# Fitting a Helical Minibinder to a DUF458 Protein

Our target is a DUF458 domain-containing protein from the Parcubacteria group: MYSFKTASGAPCATDDVIREIVAFINAAPEREHRVIIGTDSQEFHDHTADFVTAIVVHRKGNGGRYFWRRIEGGTFHQLRDRIMREVMLSLEVAKVVLERLKKESISSTWSFEIHADVGVNGPTKLLIQEVVGIIRANDFVVHTKPDSYAASKVADRHC

We start from this 84-residue minibinder: MSKEELLERMTPVVEKMLAAVNADDEEKEDVLETLEASVEEGRPSTFAFIRAAKISSRALAGDNAEAYKIVLEKTAELLEIADQ

Backbone model:
Amino acid sequence: MYSFKTASGAPCATDDVIREIVAFINAAPEREHRVIIGTDSQEFHDHTADFVTAIVVHRKGNGGRYFWRRIEGGTFHQLRDRIMREVMLSLEVAKVVLERLKKESISSTWSFEIHADVGVNGPTKLLIQEVVGIIRANDFVVHTKPDSYAASKVADRHC
Amino acid sequence: MSKEELLERMTPVVEKMLAAVNADDEEKEDVLETLEASVEEGRPSTFAFIRAAKISSRALAGDNAEAYKIVLEKTAELLEIADQ
């Protein structure tokens, strides 16, 4: 039973995703690799939303692979509820993928993080601390949207 | 390749992907701002992979085979640029 698709849209079971990630990392064991999980949503006029969770393995400076899964998420009338569903979907996939990867023989440095589509600009800015808090409480590293130029002064970026 | 050159080469490809899925001006501005920030942080390939997955799924959900073909083509182009 498969639950993901490759970049070309071909079906890809979870076991196949894990094998592909492991093979990709082990093909260049001297390079740094990063595994990233992220979910985003598309809202429709009737307030229903579809959700896409992506699994990415990236080799710094040398390409990568990605896999994705689309599910229908139901009806959402508030942005907060839709964003929290994105977070929960990412956590579900991340827990499975990380657990499976830890059982594999991976001979190089790799990291694992969740990408949350929230940032200081736009409608999600008030949710940043809540989203970051939830993801970190589940023992994952989280990356959020980069700040805008004006907001980067607030993010305490010093030369 | 310089960060300025990366941004110059990636921007039109991203714009074509967004046009294929009929992104409005607000979404285009948000995505391009994210691209610029990701390039500045030294993570253009991470941006490319994440955005490719999201836009590909959107084209498929819309049952628009023509948009999906464009997105696949531009995704390959975007990833090639980001790897340089």
């Amino acid at each position: 039973m498969y639950s993901f698709k490759t970049a070309s849209g071909a079906p890809c079971a979870t076991d196949d995703v894990i094998r592909e990630i492991v093979a990709f990392i082990n093909a260049a064991p001297e390079r740094e690799h990063r595994v990233i999980i992220g979910t985003d949503s598309q809202e429709f006029h009737d307030h229903t939303a579809d959700f896409v969770t992506a699994i990415v393995v990236h080799r710094k400076g040398n390409g990568g692979r990605y896999f994705w899964r689309r599910i229908e998420g139901g009806t959402f009338h508030q942005l907060r509820d839709r964003i929290m569903r994105e977070v929960m979907l990412s956590l579900e996939v991340a827990k499975v993928v990380l657990e499976r990867l830890k059982k594999e023989s991976i001979s190089s440095t790799w990291s694992f993080e969740i990408h949350a589509d929230v940032g200081v600009n736009g409608p999600t800015k008030l949710l940043i601390q809540e989203v970051v808090g939830i993801i970190r409480a589940n023992d994952f590293v989280v990356h959020t949207k980069p700040d805008s130029y004006a907001a980067s002064k607030v993010a305490d970026r010093h030369c | 390749m310089s960060k300025e050159e990366l941004l110059e080469r990636m921007t039109p490809v991203v714009e074509k992907m967004l046009a294929a899925v009929n992104a409005d001006d607000e979404e285009k501005e948000d995505v391009l701002e994210t691209l610029e920030a990701s390039v500045e942080e030294g993570r253009p390939s991470t941006f490319a992979f994440i955005r490719a997955a999201k836009i590909s799924s959107r084209a498929l959900a819309g049952d628009n085979a023509e948009a999906y073909k464009i997105v696949l083509e531009k995704t390959a182009e975007l990833l090639e640029i980001a790897d340089q």

The site is mostly a face of beta strands. The binder's third helix lies across it, meeting target Ile36, Val56, Tyr66 and Trp68, with a salt bridge to target Asp40. The second helix reaches the target loop carrying Lys145 and Pro146, and the fourth touches down near target Ala7 and Asn62.

Every structure here, and every gain or loss in binding, is a computed estimate rather than a measurement. Each candidate makes one replacement in the running best, which at first is the starting design.

## The middle of the third helix

We begin with Ala53Tyr. Binder Ala53 rests its methyl group against target Tyr66. So, the Ala53Tyr variant versus the running best: the variant is predicted to bind more weakly. It cannot be placed reliably on the target, so we have no new contacts to read. Probably a large ring does not fit where helix and strands come this close.

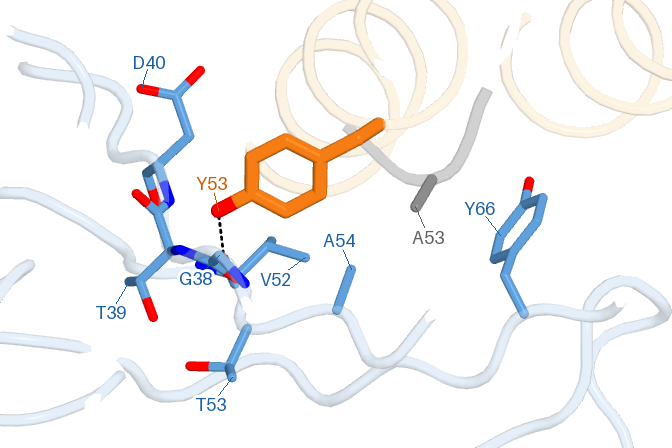
Ala53Tyr, with the old side chain in gray, the new one in orange, and target residues including Asp40, Val52 and Tyr66 in blue. Only one of the repeated predictions is pictured each time, with dashes for its possible hydrogen bonds; the text follows the consensus of the predictions, so the two can differ.

Next comes Ile50Ser, where the binder's isoleucine touches target Val56. When Ile50Ser is introduced into the running best, predicted binding declines. The modelled complex becomes uncertain. Serine is short and polar, and likely leaves a greasy patch poorly covered.

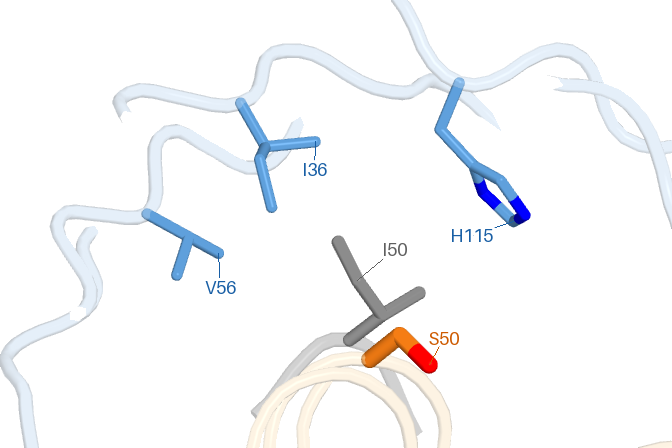
Ile50Ser, overlaid on the earlier design's pose, with target Ile36, Val56 and His115.

Ala53Asn returns to the binder alanine beside target Tyr66. The predicted outcome of Ala53Asn is a loss of binding, and no dependable arrangement emerges. Asparagine is smaller than tyrosine but still outgrows alanine, and its amide may be buried without a partner.

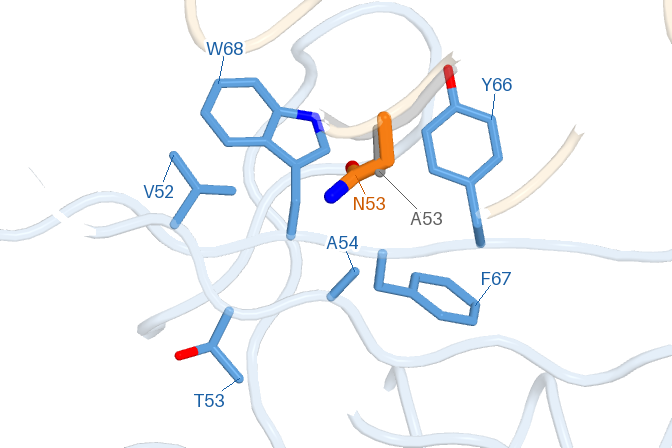
Ala53Asn, overlaid on the earlier design's pose, with target Val52, Tyr66 and Trp68.

Now consider Phe49Gln. Binder Phe49 spreads over target Val56, His58 and the stretch from Gly63 to Tyr66. The computed verdict on Phe49Gln is reduced binding. Where this candidate sits is unclear, but a polar amide is presumably a poor cover for a surface of valine and glycine.

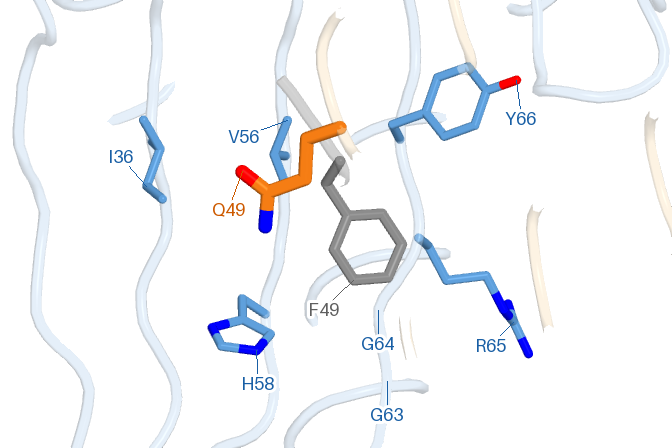
Phe49Gln among target Val56, His58, Gly64 and Tyr66.

Ala53Ile swaps the methyl group facing target Tyr66 for a branched hydrocarbon. In the prediction, the change seems to hurt, and the binder finds no settled position. Aromatic, polar and aliphatic replacements have all fallen behind alanine, which suggests that size is the problem.

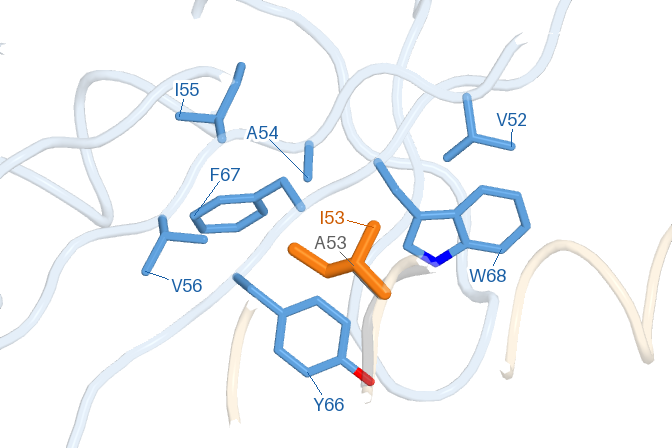
Ala53Ile, overlaid on the earlier design's pose, with target Ala54, Val56 and Tyr66.

With Thr46Ile we move toward the start of the helix, where binder Thr46 leans on target Ile36. So, Thr46Ile versus the running best: the variant is predicted to bind tighter. Isoleucine keeps the contact with target Ile36 and also reaches target Arg34. It branches as threonine does, but is longer and has no hydroxyl, so it probably covers this patch better. We carry Thr46Ile forward.

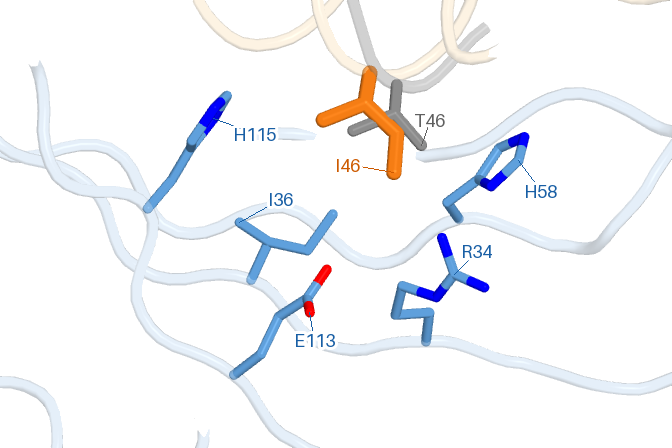
Thr46Ile beside target Arg34, Ile36 and His58.

## Across the strands and around the rim

Glu41Lys reverses a charge on the second helix. Binder Glu41 hydrogen-bonds to target His143 and lies against target Pro146. When Glu41Lys is introduced into the running best, predicted binding declines sharply. No trustworthy complex results. Lysine's charged tip cannot accept a hydrogen bond as a carboxylate can, and it may also be repelled by nearby positive groups.

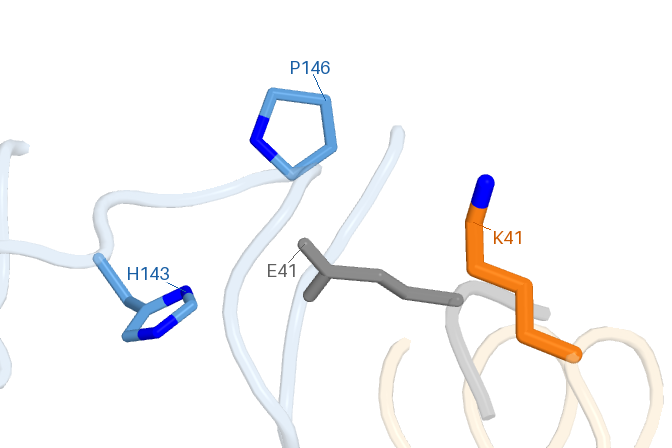
Glu41Lys beside target His143 and Pro146.

Lys54Phe alters the binder lysine that meets target Asp40 in a salt bridge. The predicted outcome is a large loss of binding, with the binder's placement left in doubt. A phenyl ring offers no charge to pair with, so it likely crowds the aspartate while cutting it off from water.

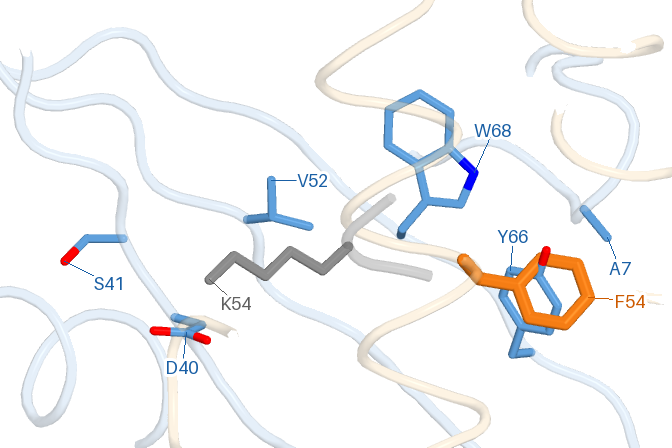
Lys54Phe, overlaid on the earlier design's pose, with target Asp40, Val52 and Trp68.

Phe49Gly removes the binder ring that now covers target Val56, His58, Gly63, Gly64 and Tyr66. The computed verdict is greatly reduced binding. We get no reliable view of the new interface, but glycine would leave a hollow there, and its flexibility tends to loosen a helix.

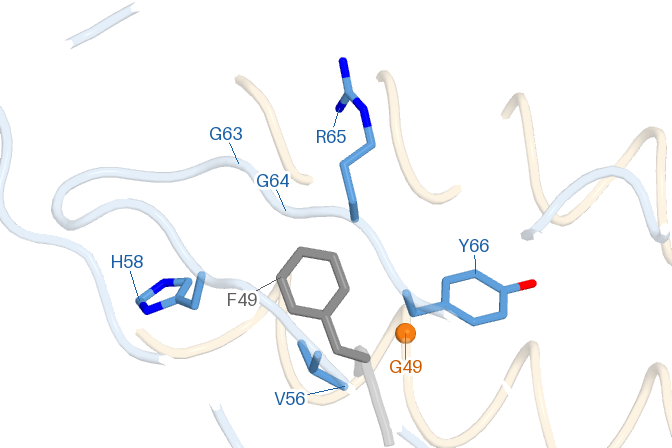
Phe49Gly with target Val56, His58 and Gly63 through Tyr66.

At the far end of that helix comes Ala61Leu, where the binder's alanine sits against target Arg70. This change seems to hurt predicted binding. The modelling yields no firm position for the candidate, and one plausible reading is that leucine has too little room beside the arginine.

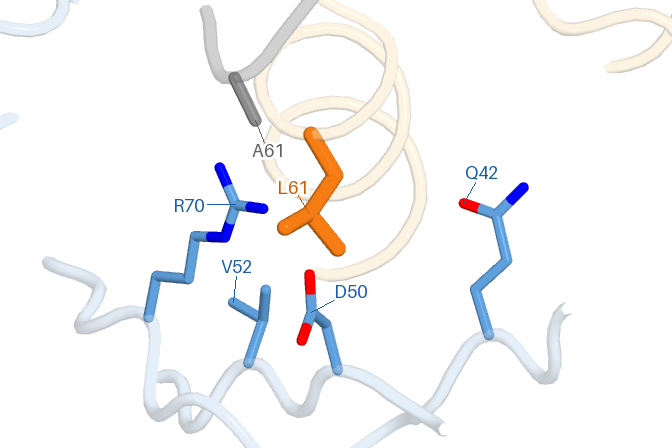
Ala61Leu near target Gln42, Asp50, Val52 and Arg70.

Ala37Leu makes the same swap on the second helix, where binder Ala37 touches target Pro146. So, this variant versus the running best: it is expected to bind more weakly. Its contacts cannot be assigned with confidence. Proline is rigid, and a longer side chain may push the helix away from it.

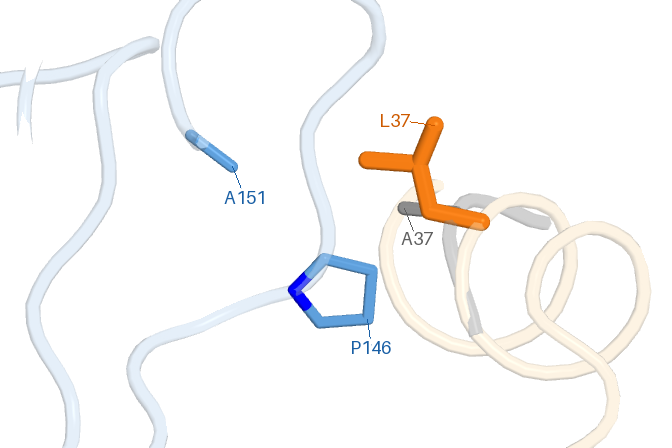
Ala37Leu beside target Pro146 and Ala151.

Arg43Lys keeps a positive charge in the binder's loop. Arg43 forms a salt bridge with target Glu113 and both touches and hydrogen-bonds to target His143, while lying near the like-charged target Arg34. When Arg43Lys is introduced, predicted binding declines, and the complex is poorly defined. Charge alone appears insufficient: arginine's flat, branched end can serve neighboring partners in a way that lysine may not.

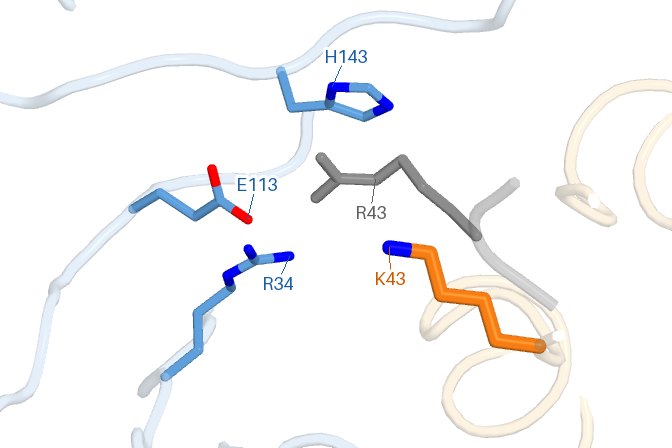
Arg43Lys, overlaid on the earlier design's pose, with target Arg34, Glu113 and His143.

Leu79Tyr takes us to the fourth helix, where binder Leu79 only grazes target Tyr66. The predicted outcome is a loss of binding, again without a secure placement. So faint a contact does not explain the result, though tyrosine might disturb the packing of the binder's own helices.

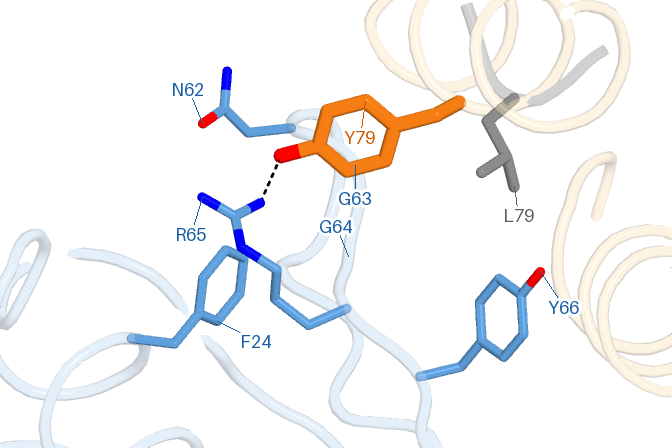
Leu79Tyr near target Phe24, Asn62 and Tyr66.

## Beside the target's aromatic rings

Phe49Leu revisits the binder ring lying over target Val56, His58, Gly63, Gly64 and Tyr66. The computed verdict on Phe49Leu is greatly improved binding. Leucine keeps target Val56, His58 and Gly64 and lets go of the rest. Elsewhere, binder Ala53 gains contact with target Trp68, while binder Ile46 loses its contact with target Arg34.

Notice that touching more residues need not be better. Glutamine and glycine suggest that this position needs hydrophobic bulk, and leucine may supply it in a shape that lets the helix seat more comfortably than phenylalanine does. Phe49Leu joins Thr46Ile in the running best.

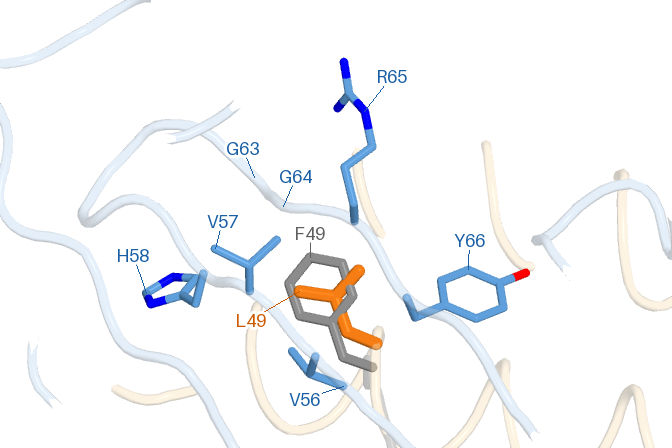
Phe49Leu among target Val56, His58, Gly64 and Tyr66.

Next is Leu60Phe, where the binder's leucine lies against target Trp68. In the prediction, the change seems to help. Phenylalanine stays on the tryptophan and extends to target Lys5 and Gly9, so its broad ring plausibly fills spare room at this edge.

The surroundings adjust too. Binder Ser56 gains a hydrogen bond to target Tyr66, and binder Tyr68 and Leu72 settle against target Ala7. In exchange, binder Ala53 leaves target Trp68, binder Thr75 leaves target Tyr66, and binder Tyr68 gives up a hydrogen bond to the backbone of target Ser8. We keep Leu60Phe.

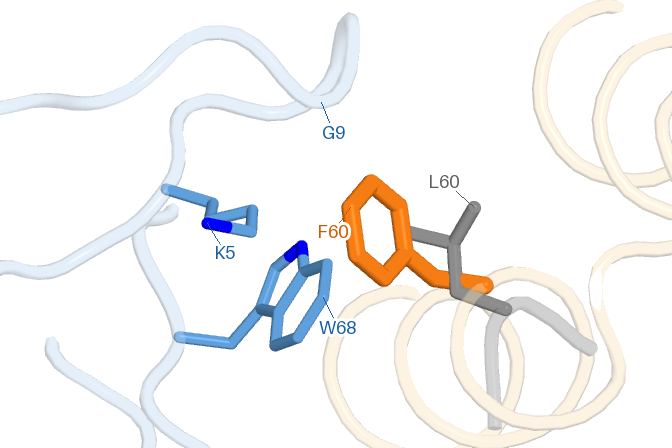
Leu60Phe with target Lys5, Gly9 and Trp68.

## Serines along the binding face

Ser45Glu lengthens a binder side chain that just brushes target His58. So, Ser45Glu versus the running best: the variant is predicted to bind more weakly. Glutamate makes fuller contact with the histidine, but binder Asp83 no longer rests against target Asn62. That trade may be unfavorable, particularly if the new charge sheds water without gaining a salt bridge.

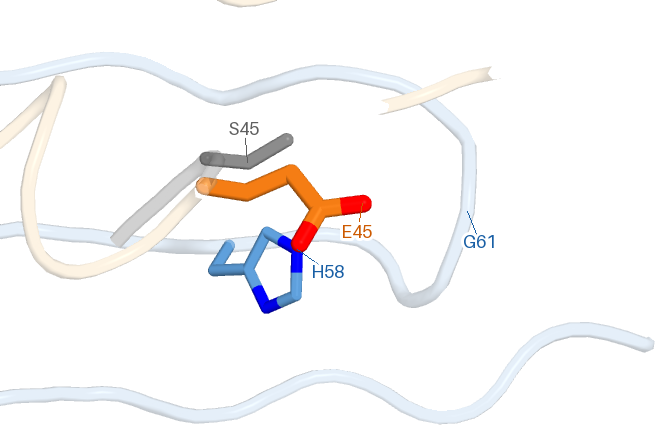
Ser45Glu beside target His58 and Gly61.

Ser38Ala removes a hydroxyl from a second-helix residue that has no consistent contact with the target. When Ser38Ala is introduced into the running best, predicted binding declines. Alanine makes no lasting contact either, and binder Tyr68 loses its packing against target Ala7. A subtle shift in the binder is possible, but the local contacts offer no explanation.

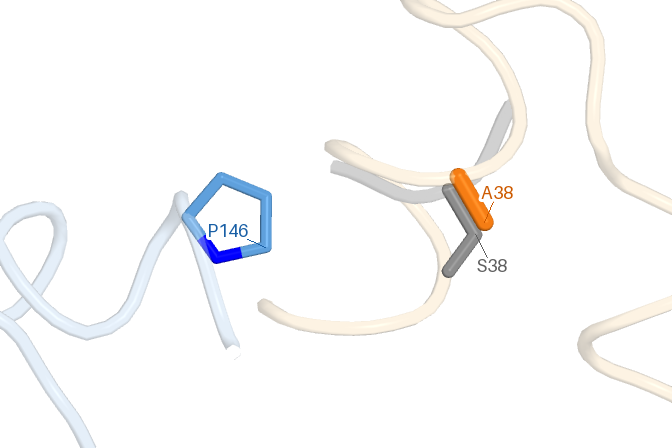
Ser38Ala with target Pro146.

Ser56Leu changes the binder serine that hydrogen-bonds to target Tyr66 and nestles against target Trp68. The predicted outcome is a large loss of binding, and the candidate has no convincing place on the target. Aromatic neighbors do not always call for a greasy side chain: leucine cannot make that hydrogen bond and is probably too bulky for the gap.

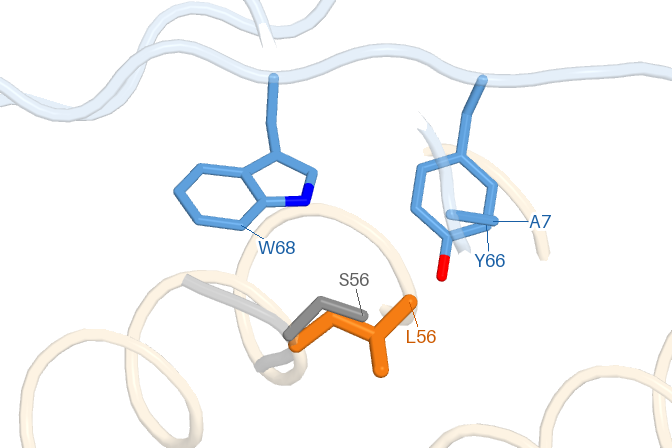
Ser56Leu, overlaid on the earlier design's pose, with target Ala7, Tyr66 and Trp68.

## The whole interface

The best design overall carries Thr46Ile, Phe49Leu and Leu60Phe. It is predicted to bind far better than the start, and its interface is modelled with confidence.

Here is its sequence: MSKEELLERMTPVVEKMLAAVNADDEEKEDVLETLEASVEEGRPSIFALIRAAKISSRAFAGDNAEAYKIVLEKTAELLEIADQ

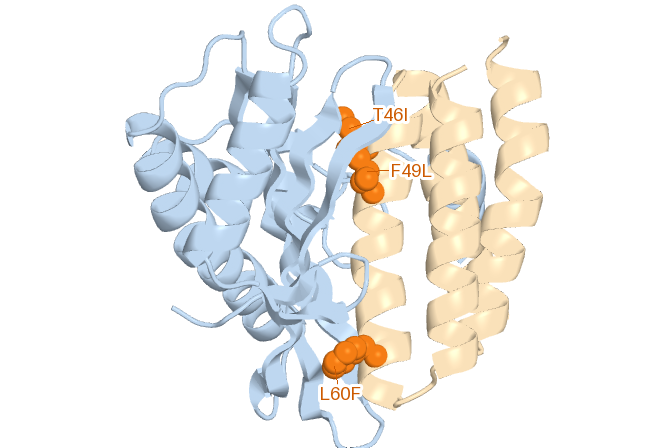
The final complex, with the target in pale blue, the binder in pale orange, and the side chains from Thr46Ile, Phe49Leu and Leu60Phe as orange spheres.

So what does this target want? The predictions favor a helix laid across its strands, with hydrophobic side chains sized to each spot. That means isoleucine at binder position 46 against target Ile36 and His58, leucine at 49 over target Val56, His58 and Gly64, and phenylalanine at 60 beside target Trp68. At binder position 50, which ends up against target His115, isoleucine is preferred to serine.

Where the surfaces approach closely, the predictions favor small residues: binder Ala53 at target Tyr66, binder Ala37 at target Pro146, and binder Ala61 at target Arg70. They also favor keeping specific polar pairs: binder Glu41 with target His143, binder Arg43 with target Glu113, binder Lys54 with target Asp40, and binder Ser56 with target Tyr66. Binder Asp30, Ser57, Tyr68 and Asp83 add further polar contacts, though no candidate tests them.

On the same computed evidence, avoid enlarging those alanines, and keep binder Ser38, Ser45 and Leu79 over the alternatives tried. The steepest predicted losses come from reversing the binder's charge at 41, stripping the side chain from 49, and putting hydrophobic bulk in place of the polar contacts at 54 and 56.